The starting design is a nanobody modelled against a bacterial chromosome partitioning protein, where it sits on a mostly helical surface.

Target sequence: MIIAIANRKGGTGKTTTSVNLAAEWGRQGARVLVIDLDTQGHCALGLGCAHKRPANACIHTIFRHAHTELPSLIESTPVTGVDLLAADTRFDGRGLEWGVDCLYQCLQRDHLISAYTHIIIDTPPTLDAVLINALTAADGVVLPLIPHHLSEVGALQLAQLIYKVRSSYNPRLKSIGILPIMLDARLNLHRQVLDNLIKHFGQARILRGIRSNIRLAEAFAAAQPVCYFSPRSPGAMDYHLLSKELASLWEAHF

Starting nanobody: QWQLVESGGGLVQAGGSLRLSCTASGFIFSEYEMGWYRQTAGNEREWVAFIVGEAIKVYADSVEGRFTISRDNAKNTVYLQMNSLKPEDTAVYYCAAIYEGVRRGELIYYWGQGTPVTVSS

Numbering is sequential along each chain, not an antibody scheme. The binder's CDR2 packs around target Y163, and its CDR3 reaches target K174 and H253. Binder E33 forms salt bridges with target R166 and R205, while framework D61 and E64 pair with target K164. All structures and binding outcomes here are computed, not measured.

Problem: Binder I56 in CDR2 nestles among target L156, A159, Q160, Y163 and F201, and binder R103 in CDR3 has a backbone hydrogen bond to target H253. What does I56S/R103E do?

Solution: The mutant is a poorer predicted binder, with no reliable pose. Serine probably leaves a largely hydrophobic patch unfilled, though the charge reversal at 103 may also contribute.

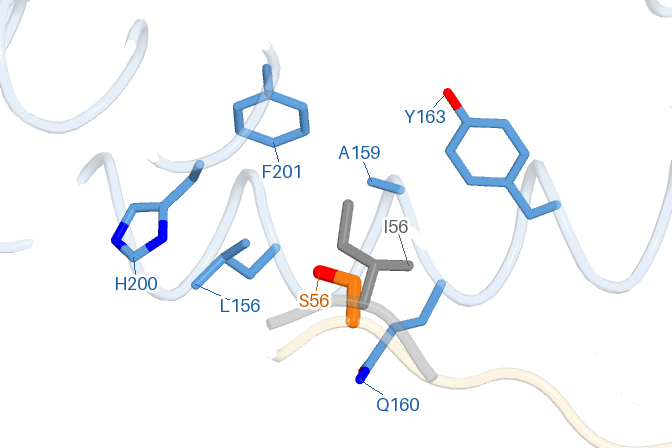
I56S overlaid on the parent pose near target L156, Y163 and F201, with the old side chain gray, the new one orange and target residues blue. Throughout, dashed lines are the polar contacts of just the one model drawn; only those that persist from model to model count as bonds in the text.

Problem: Binder V52 in CDR2 rests against target Y163, and G105 in CDR3 grazes target K174 and H253. How does V52I/G105S fare?

Solution: It ranks better and becomes the parent sequence. I52 keeps the tyrosine contact, and S105 lightly touches target K174, L249 and E251. Fuller packing by isoleucine or a less flexible loop could explain the gain.

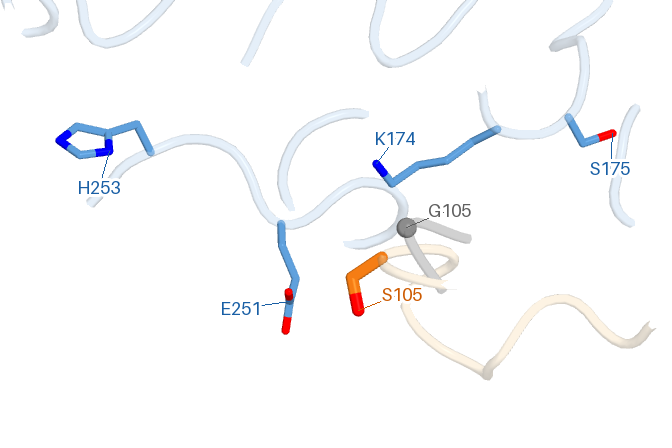
G105S beside target K174, E251 and H253.

Problem: Binder E54 in CDR2 skims target K199 and H200, I56 occupies its hydrophobic patch, and S105 lies near target K174. What follows from E54W/I56F/S105W?

Solution: Computed binding goes down sharply, and the nanobody's placement becomes uncertain. Three bulky aromatics may be more than this surface accommodates.

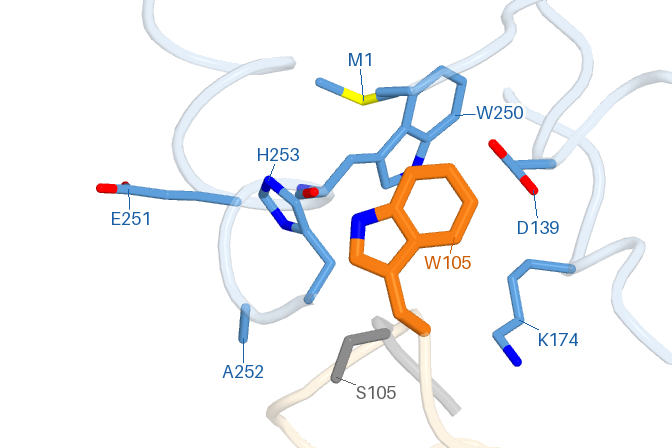
S105W with target K174, W250, E251 and H253.

Problem: In CDR3, G101 has no lasting target contact, and V102 just reaches target L249. What about G101D/V102A?

Solution: The mutant ranks far worse and has no dependable pose. The old contacts do not explain this, but the loop may need glycine's backbone freedom.

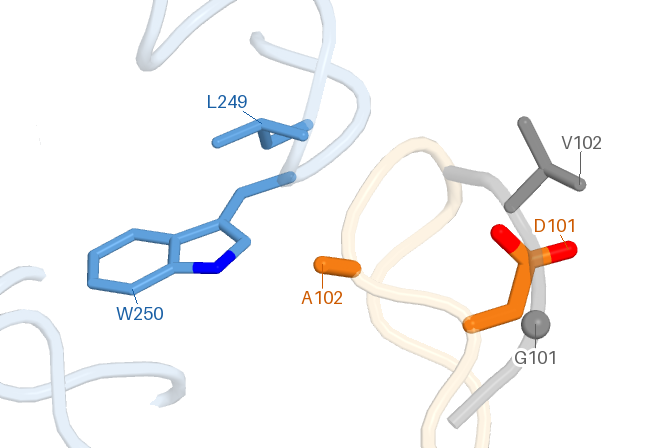
G101D/V102A overlaid on the parent pose near target L249 and W250.

Problem: In CDR2, I52 leans on target Y163, and K57 brushes target Q160. What is the effect of I52W/K57T?

Solution: The predicted effect is strongly negative, with no clear docking arrangement. Tryptophan may crowd a space that accepts valine and isoleucine, although K57T is not tested separately.

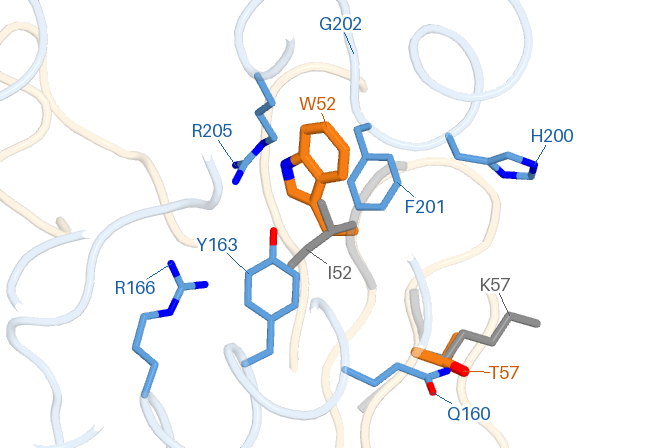
I52W/K57T with target Q160, Y163 and R205.

Problem: In CDR3, S105 grazes target K174, and L107 lies against target R166. How does S105G/L107E compare with the parent sequence?

Solution: It is predicted to bind more weakly, and its pose is unsettled. Glutamate could in principle pair with the arginine, but lost leucine packing or a looser loop may outweigh that.

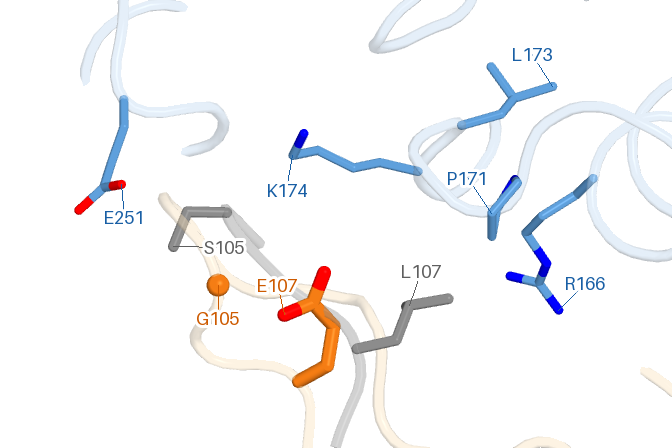
S105G/L107E overlaid on the parent pose near target R166, K174 and E251.

Problem: In CDR2, F50 contacts target S167, and I56 sits against target L156, Y163 and their neighbours. What happens with F50Y/I56S?

Solution: This is a far poorer predicted binder that cannot be placed reliably. Both mutants containing I56S lose ground, suggesting a need for nonpolar packing there, though the added hydroxyl at 50 may also cost something.

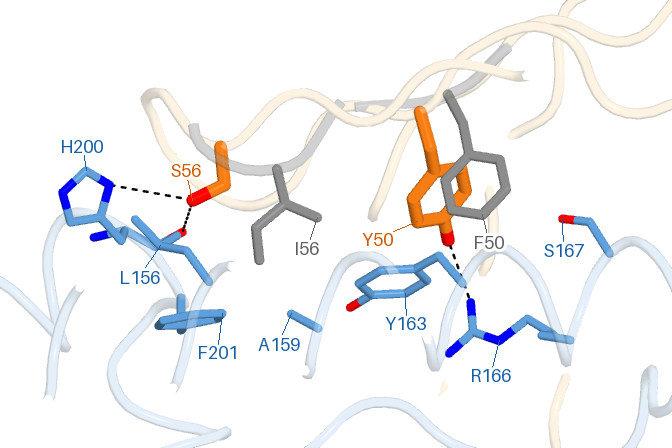
F50Y/I56S with target L156, Y163, S167 and F201.

Problem: Binder Y59 in CDR2 skims target K164, and binder S105 lies at the edge of target K174, L249 and E251. How does Y59R/S105D rank?

Solution: It ranks far worse, without a trustworthy pose. Aspartate may be repelled by target E251 or disturb CDR3, but this pair cannot show which mutation is responsible.

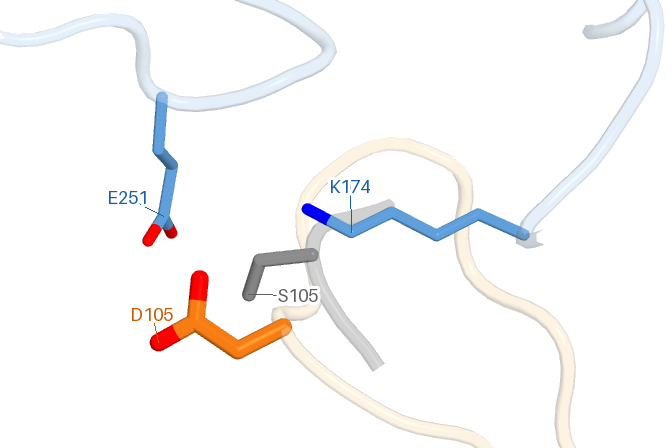
S105D beside target K174 and E251.

Problem: Binder E33 in CDR1 forms a salt bridge with target R166, and binder Y59 brushes target K164. What does E33P/Y59W do?

Solution: Computed binding falls steeply, and no convincing pose emerges. Proline removes the charge needed for the salt bridge and restricts the backbone, a plausible cause, though tryptophan's bulk may contribute.

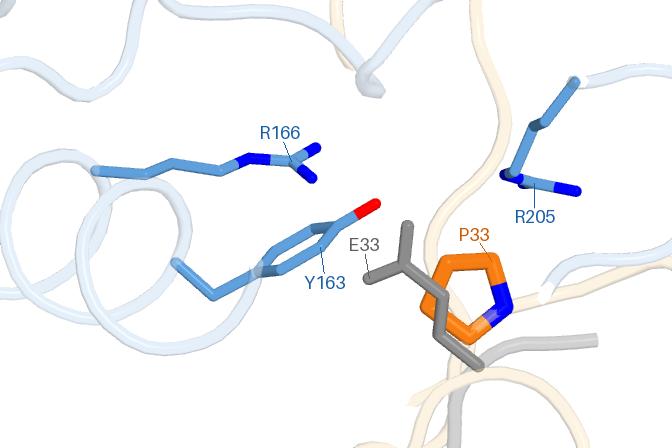
E33P with target Y163, R166 and R205.

Problem: In CDR3, Y99 makes no consistent target contact, and S105 touches the K174 region of the target only lightly. What comes of Y99F/S105G?

Solution: The mutant is predicted to bind much more weakly, with its position unresolved. Contacts offer little explanation, but either lost hydroxyl might help to shape CDR3.

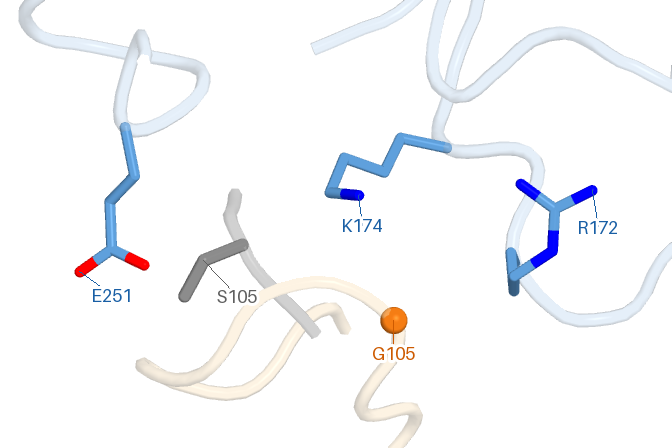
S105G overlaid on the parent pose near target R172, K174 and E251.

Problem: In CDR3, I98 has no steady partner on the target, and V102 grazes target L249. How does I98R/V102A fare?

Solution: Computed binding goes up, and both mutations join the parent sequence. R98 packs against target R166 despite their like charges, and A102 still grazes target L249. Binder W47 gains a hydrogen bond to target S168, while binder V58 and L107 lose their packing on target K164 and R166, respectively. Arginines can stack their flat ends, which might help here. V102A is evidently tolerated in this setting, shifting suspicion for the earlier loss toward G101D.

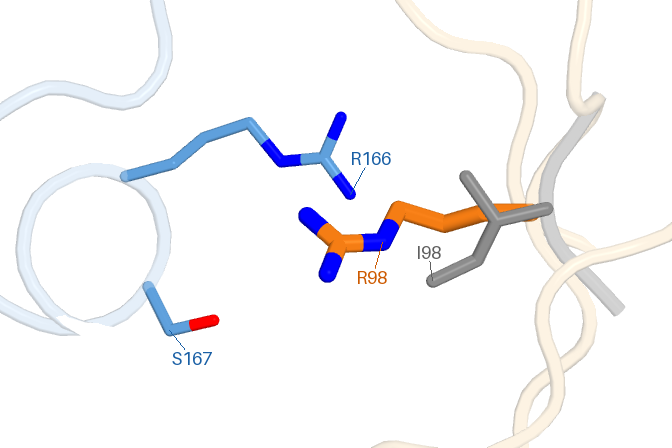
I98R beside target R166 and S167.

Problem: Binder A55 in CDR2 rests on target H200, and binder L107 now lacks a stable target contact. What is the effect of A55V/L107P?

Solution: The predicted effect is positive, and this mutant becomes the parent sequence. V55 still meets the histidine, and P107 has no regular target partner. Valine may add nonpolar contact, or proline may hold CDR3 in a useful shape.

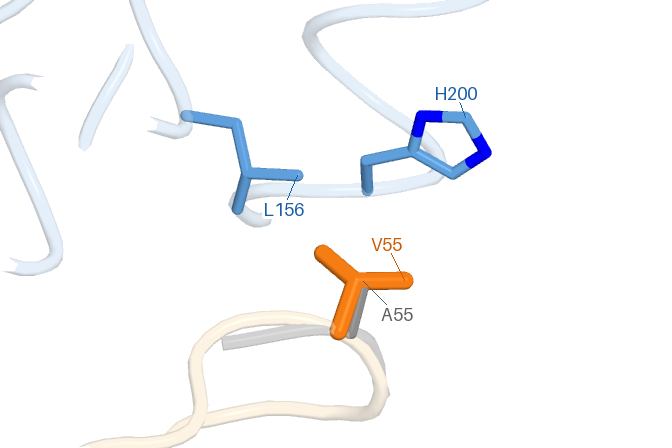
A55V beside target L156 and H200.

Problem: Neither I28 in CDR1 nor G101 in CDR3 consistently touches the target. What happens with I28T/G101D?

Solution: The mutant ranks far worse and lacks a well-defined pose. Direct contacts give no reason, but two large losses share G101D, suggesting that the loop tolerates aspartate poorly there.

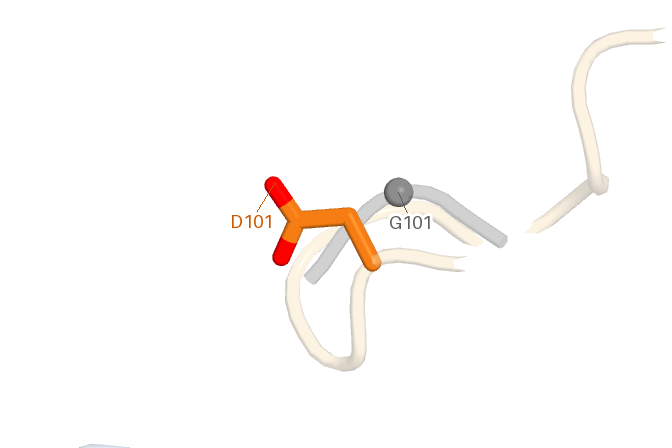
G101D, with no target residue close enough to draw.

Problem: Binder Y32 in CDR1 has no lasting target contact, V55 lies against target H200, and Y59 skims target K164. What does Y32F/V55A/Y59R do?

Solution: It is a better predicted binder and is carried forward. The restored A55 keeps its packing, and both it and binder E54 form backbone-to-backbone hydrogen bonds with target H200. Binder I52 gains packing on target R205, while binder E64 loses its salt bridge to target K164. F32 and R59 add no firm contacts. Alanine may let CDR2 approach more closely in this setting, though the starting design has alanine without those bonds, so no single mutation earns the credit. Y59R's presence here makes S105D the likelier cause of the earlier loss.

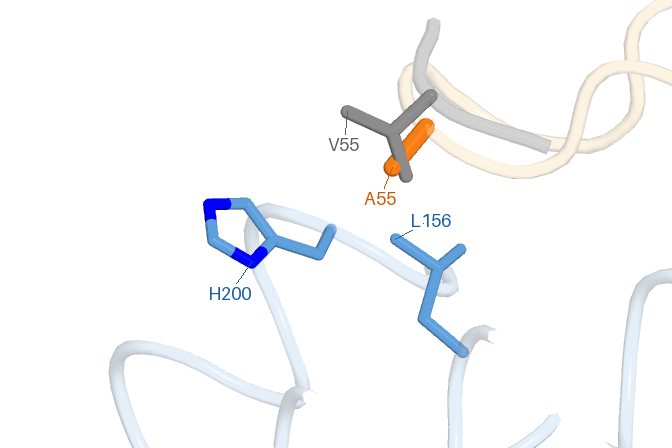
V55A beside target L156 and H200.

The best design overall carries Y32F/V52I/Y59R/I98R/V102A/G105S/L107P. It ranks far better than the start, and its predicted interface is moderately confident.

Final nanobody: QWQLVESGGGLVQAGGSLRLSCTASGFIFSEFEMGWYRQTAGNEREWVAFIIGEAIKVRADSVEGRFTISRDNAKNTVYLQMNSLKPEDTAVYYCAARYEGARRSEPIYYWGQGTPVTVSS

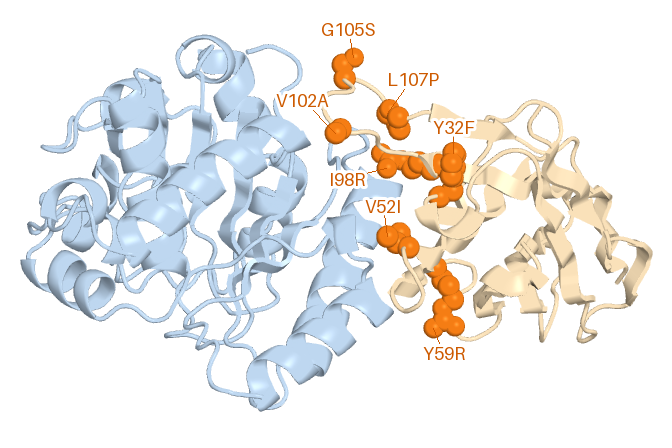
The final complex, with the target pale blue, the binder pale orange and side chains that differ from the start as orange spheres.

Against this target, the predictions favor medium-sized aliphatic side chains at binder positions 52, 56 and 58, gathered around target Y163, with I56 extending to target A159 and F201. They favor acidic partners for the target's basic residues: binder E33 for R166 and R205, D61 for K164, and E100 for K174. Binder W47 supplies aromatic packing on target K164 and S167, and binder R98 fits against target R166. Backbone hydrogen bonds complete the modelled interface, from binder E54 and a small A55 to target H200, and from binder R104 and S105 to target K174.

The predictions also favor keeping binder G101 and S105, despite their sparse side-chain contacts. They disfavor large aromatics at 52 or 56, serine at 56, proline at 33, and aspartate at 101 or 105. Each preference is an inference from mutations made in combination.